# Editing a nanobody against holo-[acyl-carrier-protein] synthase

The target is bacterial holo-[acyl-carrier-protein] synthase.

Target sequence: MIIGLGIDIVDIARLEAIYSRFGRRFLEKIFTPRELSVLPDNALSHIAGRFAAKEAAVKALGTGFSRGIGPQDIETLRNENGDPQLHFLQQAALRAQSLGVARGHLSISHERSVAAAVVVLEA

Starting nanobody, numbered sequentially along the chain: EVQLVESGGGVVQPGGSLRLSCAASGSISSDSVMAWYRQAPGKQRELVALINSKGKTYSADSVKGRFTISRVNAKDTVYLQMNSLRPEDTALYYCYMQKIKDLYGVGYWGQGTLVTVSS

Modelled complex:
Amino acid sequence: MIIGLGIDIVDIARLEAIYSRFGRRFLEKIFTPRELSVLPDNALSHIAGRFAAKEAAVKALGTGFSRGIGPQDIETLRNENGDPQLHFLQQAALRAQSLGVARGHLSISHERSVAAAVVVLEA
Amino acid sequence: EVQLVESGGGVVQPGGSLRLSCAASGSISSDSVMAWYRQAPGKQRELVALINSKGKTYSADSVKGRFTISRVNAKDTVYLQMNSLRPEDTALYYCYMQKIKDLYGVGYWGQGTLVTVSS
């Protein structure tokens, strides 16, 4: 049974402007250690896609980035098949558990100027 | 559960070196990420360095070239070699381990070891 759905679209140029101002400290605030350890070099579209995934996930939780849930509470990594996988940490994990989330589905798409992500949460 | 115990902190003069160690009371999984964070009084905790299970590392710009993270899985230990220490490196240093379990990630924190850089 579907209990949550979220979509987000990120303007890559806007993200580039933020990154130009704050540098790698921006990435350290958004990404978990596991995400940082596998982040590809010079990949703004990849970074935009992962940020869109985090936004879509918290929309699917029904919270947004609120109630102690931040970007580092949503983790997006690829499995052995290269498919993006969703993991909840900290306050996001508590929220997902309270909703009875058993499975999370994530899809990320890129074009030249935007990245988009869709999250579906099932019981 | 995993418990992490940091050691190697102390007082050192500017330009000096220290080596921090973090020992796990349980086995460090081959799929874990190990990291060092620090928090100076009145400041937010910040990432210092990390190392993944494949040996890939990341270091904050403020410590790049001066600090080196390493891990020895056979000893269930991660290290932080700190060279060319500066007064701004004074902080409580925390070991962190992150593992994945199905849909949920699990993080473990140590209690911290104090590093003071002063003349």

All structures here are predicted, and every verdict on binding is computed from them, not measured.

## Y58R and D102H

The starting nanobody is the first reference. Its Y58, in CDR2, hydrogen-bonds to target R24 and E28 and lies against both and L36. Its D102, in CDR3, makes a backbone hydrogen bond with target H87.

The mutant scores far below the reference and cannot be placed reliably on the target. Arginine may be repelled by target R24, but either edit could be responsible.

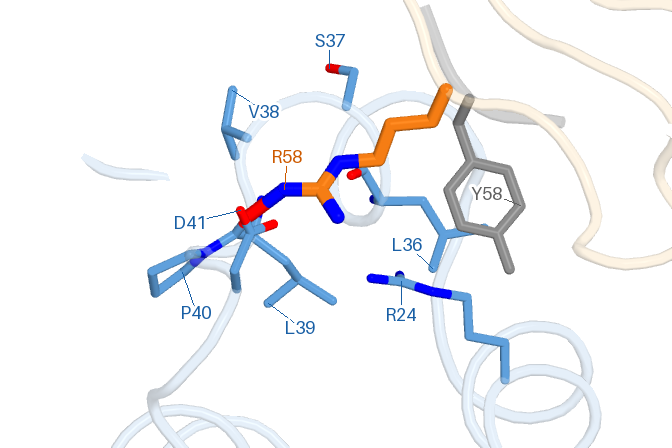
Y58R near target R24, L36 and S37, with the old side chain gray, the new one orange and target residues blue, as in all the close-ups. These views use one predicted model apiece and draw its polar contacts as dashes; the text goes by what most predictions agree on, which may be fewer bonds.

## N52E, Y96I and L103M

Binder N52 rests on target S37, and binder Y96 on target P33. Binder L103 pairs backbone to backbone with target F88 and contacts F88 and V101.

This combination is computed to be strongly unfavorable. No dependable complex emerges, and with three contact points changed together, the loss cannot be traced to one.

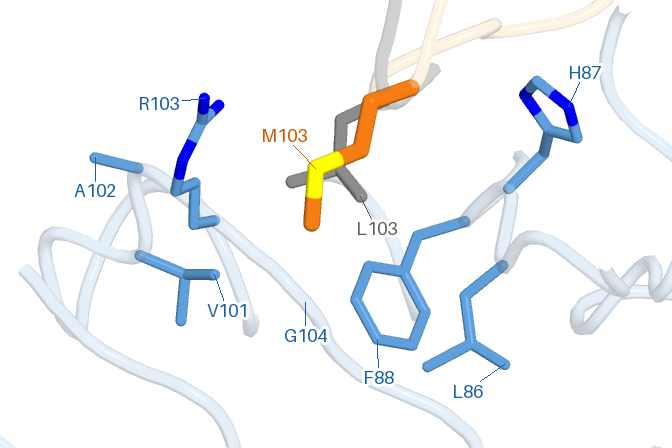
L103M beside target F88, V101 and their neighbors.

## D102N, Y104F and G107E

All three edits fall in CDR3. D102 has its backbone bond with target H87, while G107 makes no consistent contact. Y104 sits against target F88, A93 and Q97 and hydrogen-bonds to the backbone of target V101.

The mutant scores above the reference and replaces it. N102 only grazes target H87, and F104 keeps the ring contacts without the hydrogen bond. E107 reaches target L89 and Q90, hydrogen-bonding to the latter, and binder D61 now leans on target R24. Placing a side chain where glycine had none plausibly helps, although no edit is isolated here.

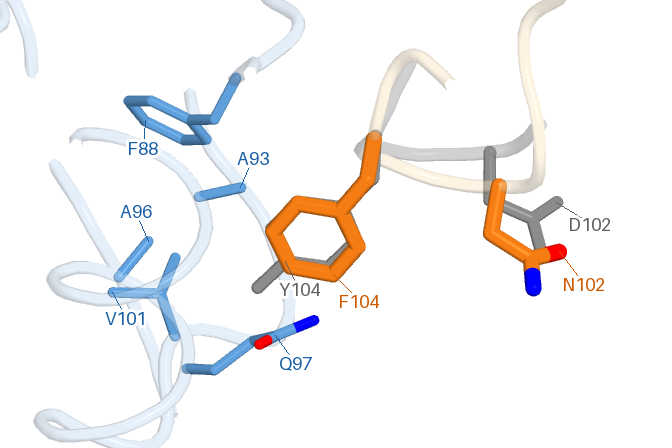
Y104F and D102N, shown with target F88, A93, Q97 and V101.

## N102T and F104Y

Binder N102 has only slight contact with target H87. Binder F104, whose ring meets target F88, A93 and Q97, returns to tyrosine.

The result falls far below the reference, with no trustworthy pose. Tyrosine was compatible with the starting complex, so suspicion leans toward threonine, whose branched side chain might disturb the loop. The pair is not separated, however.

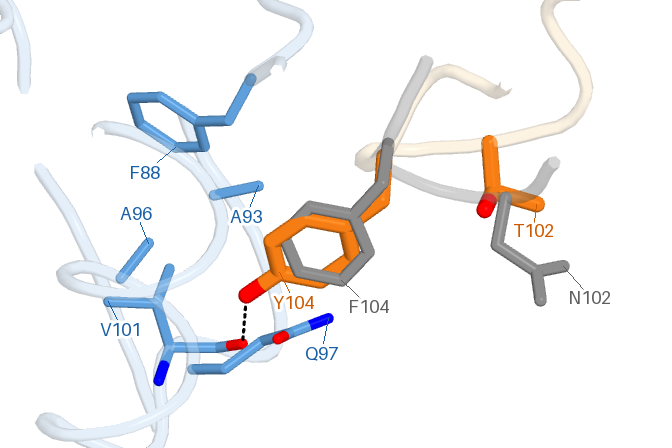
F104Y and N102T, with target F88, A93, Q97 and V101 drawn.

## Y58S, N102R and L103F

Binder Y58 covers target R24, E28 and L36 and hydrogen-bonds to E28. Binder N102 skims target H87, and binder L103 holds its backbone pairing with target F88 while touching F88 and V101.

Together the edits are computed to be highly unfavorable, and the placement becomes uncertain. Serine gives up a broad aromatic surface, while the other edits add bulk around the backbone pairing. Either could be costly.

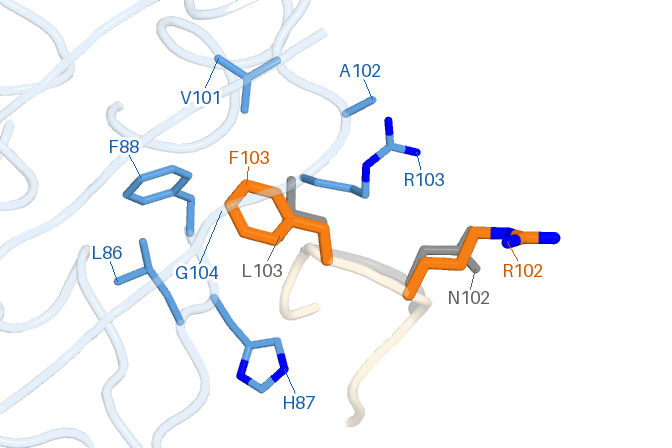
L103F and N102R, shown with target H87, F88 and V101.

## V33I and I100L

Binder V33, in CDR1, contacts target P33 and R34. Binder I100, in CDR3, lies against target R34 and H87.

This pair is computed to be favorable and becomes the reference. Both residues keep their partners. Binder Q98 gains a hydrogen bond to target R34, and binder D61 no longer leans on target R24. An extra carbon at 33 and a shifted branch at 100 may fit better around target R34, whose long side chain offers nonpolar surface as well as charge. The credit is shared.

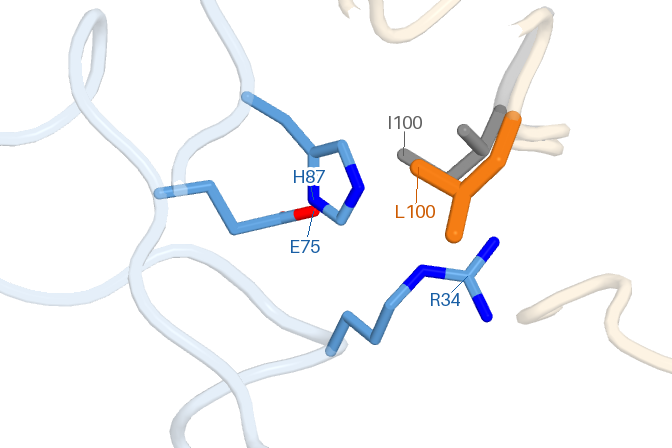
I100L next to target R34, E75 and H87.

## S32G

Binder S32, in CDR1, makes only marginal contact with target R34.

The glycine mutant scores far below the reference. G32 is just as peripheral, binder Q98 loses a hydrogen bond to target R34, and binder F104 picks up target A96. These small shifts hardly explain the drop. Glycine may loosen the loop that presents binder I33.

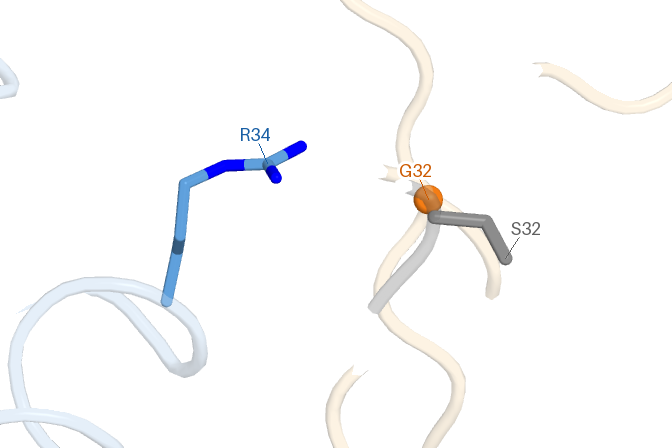
S32G near target R34.

## I33W

Binder I33 sits against target P33 and R34.

Tryptophan here is computed to be strongly unfavorable and leaves no convincing complex. Valine and isoleucine both fit, so the likely problem is size: a rigid double ring may not find room against the target helix.

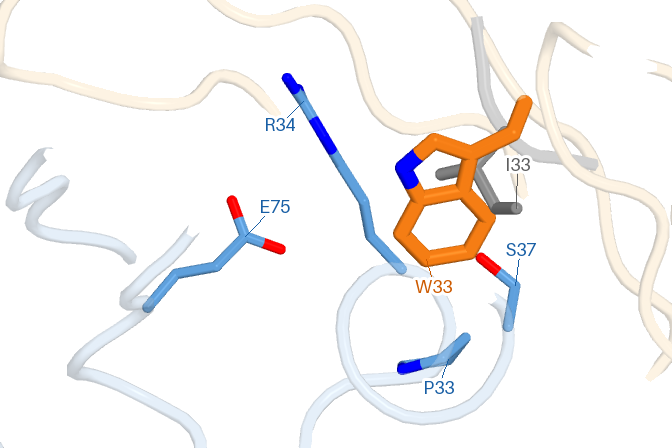
I33W with target P33, R34, S37 and E75.

## L50N, F104S and E107Q

Binder L50, in CDR2, touches target P33, L36 and S37. Binder F104 meets target F88, A93 and Q97, and binder E107 contacts target L89 and Q90, with a hydrogen bond to Q90.

The mutant lands far below the reference, and its position on the target is unresolved. Putting polar groups in place of two hydrophobic contacts is a plausible cause, though the lost charge at 107 may also matter.

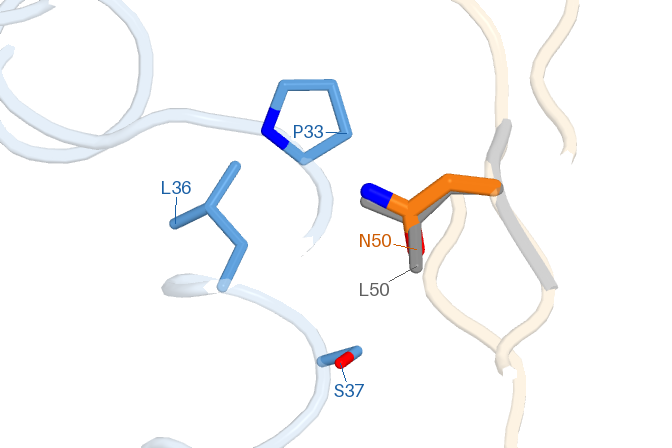
L50N, laid onto the reference's pose, beside target P33, L36 and S37.

## F104L

The ring of binder F104 rests on target F88, A93 and Q97.

With leucine, the design scores below the reference. L104 still reaches target A93 and Q97 but loses F88. This single edit suggests that hydrophobicity alone is not enough, and that an aromatic ring supplies the reach and flat surface to engage target F88.

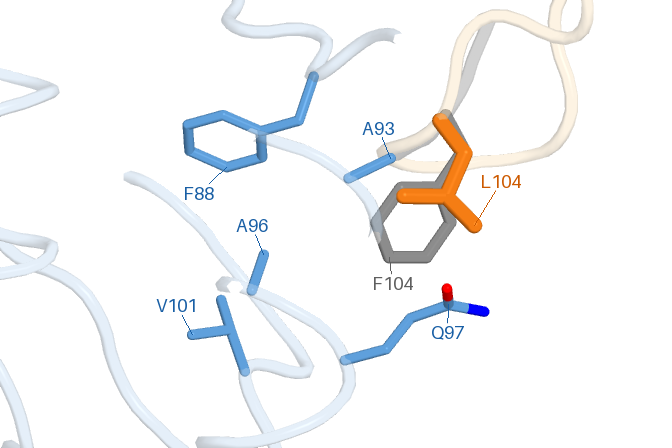
F104L among target F88, A93 and Q97.

## E107T

Binder E107 lies along target L89 and Q90 and hydrogen-bonds to Q90.

Threonine is computed to be unfavorable by a wide margin. It keeps both interactions with target Q90 but loses L89. Elsewhere, the salt bridge from binder E46 to target R25 disappears, as do the contact of binder N52 with target S37 and a hydrogen bond from binder Q98 to target R34. Binder Q44 and F104 gain target K29 and A96, respectively. Glutamate's length or charge may help set the whole pose, since a bond to Q90 alone does not suffice.

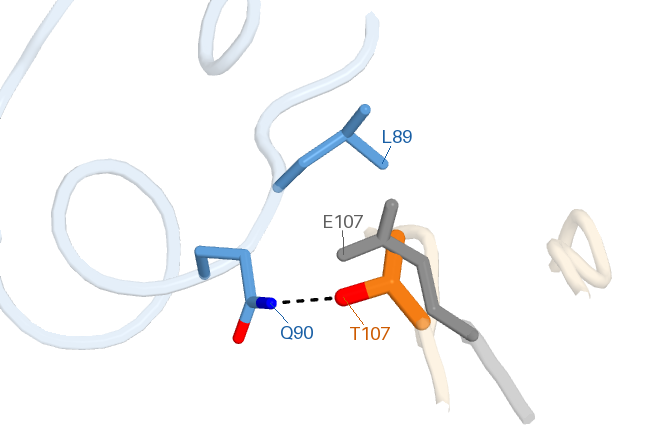
E107T beside target L89 and Q90.

## S32R, F104Y and E107L

Binder S32 brushes target R34, binder F104 contacts target F88, A93 and Q97, and binder E107 touches target L89 and hydrogen-bonds to Q90.

The three edits score below the reference. R32 stays peripheral. Y104 adds target A96 and regains the bond to the V101 backbone, while L107 touches target L89 and Q90 without a hydrogen bond. Around target R34, binder D31 trades a backbone bond for a salt bridge, binder Q98 loses a hydrogen bond and binder L100 loses contact. The losses there and at Q90 may outweigh the gains, but no single edit can be blamed.

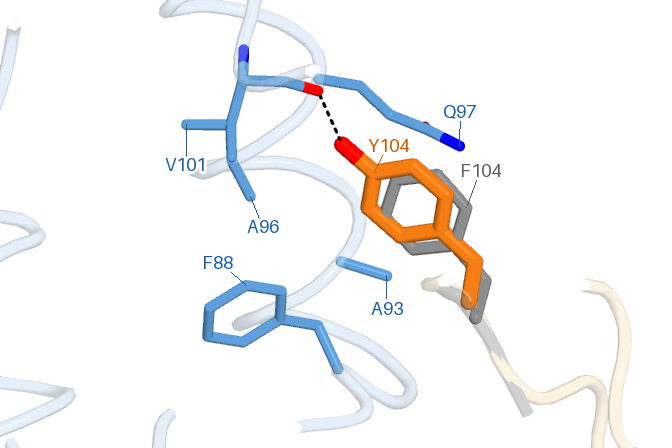
F104Y with target F88, A93, A96, Q97 and V101.

## L100M

Binder L100 lies against target R34 and H87.

The methionine mutant is computed to be very unfavorable, with no reliable binding pose. Isoleucine and leucine both sit here, so the site may prefer a compact, branched side chain to a longer, flexible one.

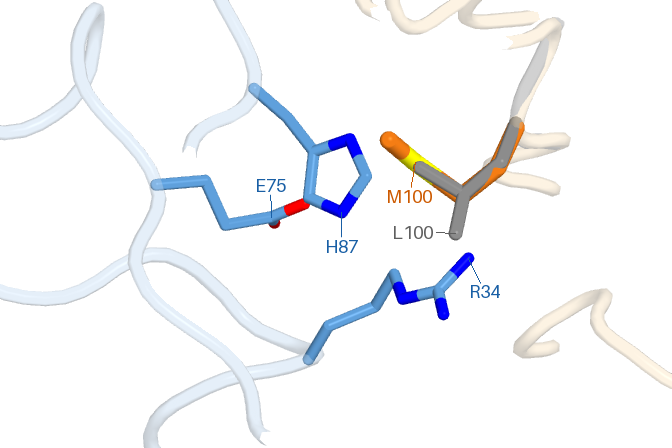
L100M near target R34, E75 and H87.

## Q98E

Binder Q98, in CDR3, hydrogen-bonds to target R34 and E75, and also has a backbone bond with R34.

Glutamate scores above the reference and is carried forward. E98 keeps the backbone bond, lies against target R34 and forms a salt bridge with it. Binder A35 gains target P33 and binder Q44 bonds to target K29, while binder E107 keeps its hydrogen bond to target Q90 but no longer lies against it. Because the edit changes charge with little change in shape, the salt bridge is the likely benefit, apparently outweighing repulsion from nearby target E75.

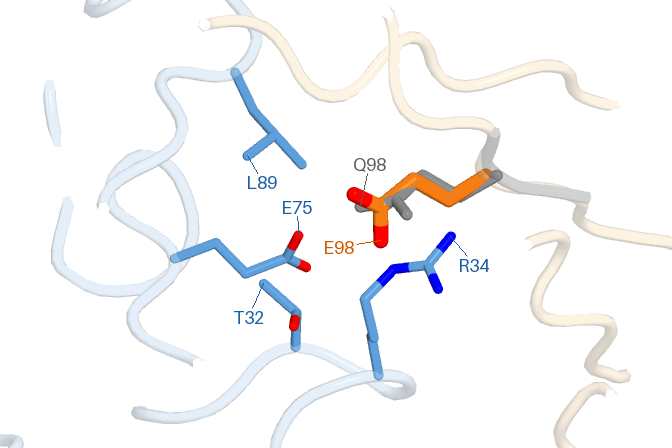
Q98E with target T32, R34, E75 and L89.

## I33Q and K99D

Binder I33 contacts target P33 and R34, whereas binder K99 only skims R34.

This mutant scores far below the reference and yields no credible complex. Glutamine may be too polar against the proline ring, or the charge reversal beside binder E98 may unsettle CDR3. Adding an acid near target R34 is evidently no guarantee of a better prediction.

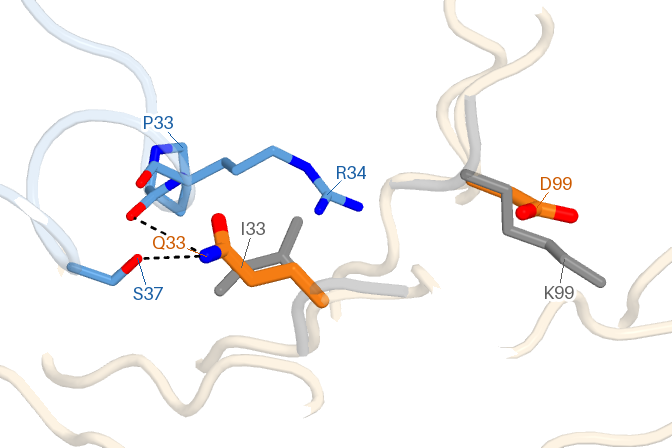
I33Q and K99D, shown with target P33, R34 and S37.

## L50I, Y96R and E107T

Binder L50 spans target P33, L36 and S37, and binder Y96 rests on target P33. Binder E107 touches target L89 and hydrogen-bonds to Q90.

The set is computed to be strongly unfavorable. I50 loses target S37, R96 still meets target P33, and T107 scarcely reaches target Q90. Binder K56 and E98 no longer lie against target S37 and R34, respectively, though binder L47 gains target E28 and binder F104 gains A96. E107T was costly alone and probably contributes, leaving the other two edits unresolved.

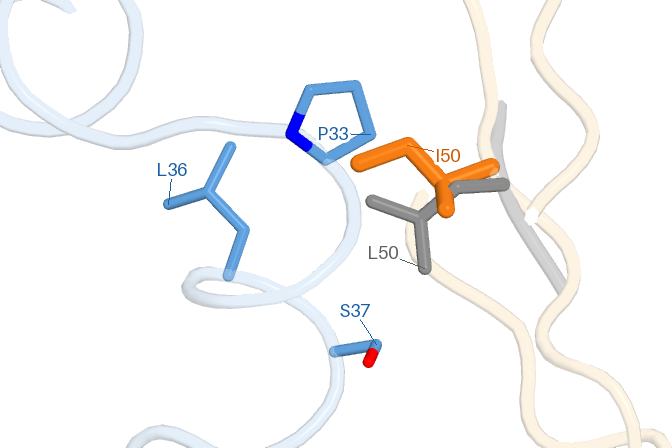
L50I beside target P33, L36 and S37.

## What the predictions favor

The best design carries V33I, Q98E, I100L, D102N, Y104F and G107E. It scores far above the start, and its interface is predicted with confidence.

Best design: EVQLVESGGGVVQPGGSLRLSCAASGSISSDSIMAWYRQAPGKQRELVALINSKGKTYSADSVKGRFTISRVNAKDTVYLQMNSLRPEDTALYYCYMEKLKNLFGVEYWGQGTLVTVSS

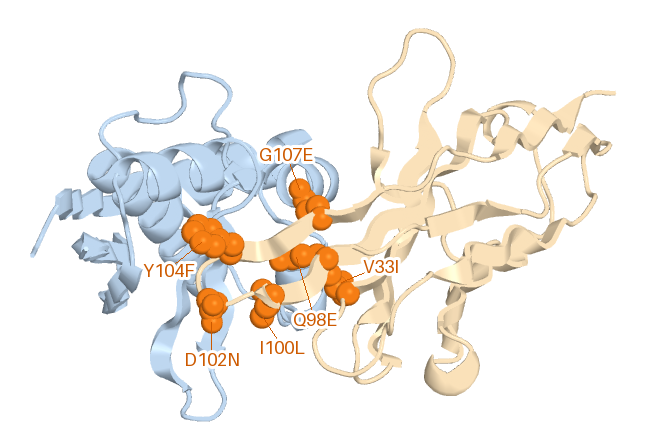
The whole final complex, with the target pale blue, the binder pale orange and side chains that differ from the start as orange spheres.

At target P33 and R34, the predictions favor medium-sized, branched hydrophobic residues, binder I33 and L100, together with E98 to pair with the arginine's charge. Binder A35, Y37, L50 and Y96 complete the cover over the proline. On one flank, binder Y58 meets target R24 and E28, while binder D61 and E46 form salt bridges with target R24 and R25. Edits at binder 50, 58 and 96 appear only in losing combinations, so their individual requirements remain uncertain.

On the other flank, the modelled interface relies on binder L103 and G105 pairing with the backbone of target F88. It favors an aromatic ring at binder 104 against target F88, A93 and Q97, and glutamate at binder 107 to reach target L89 and Q90.

The clearest things to avoid, each computed to be unfavorable alone, are glycine at binder 32, tryptophan at 33, methionine at 100, leucine at 104 and threonine at 107.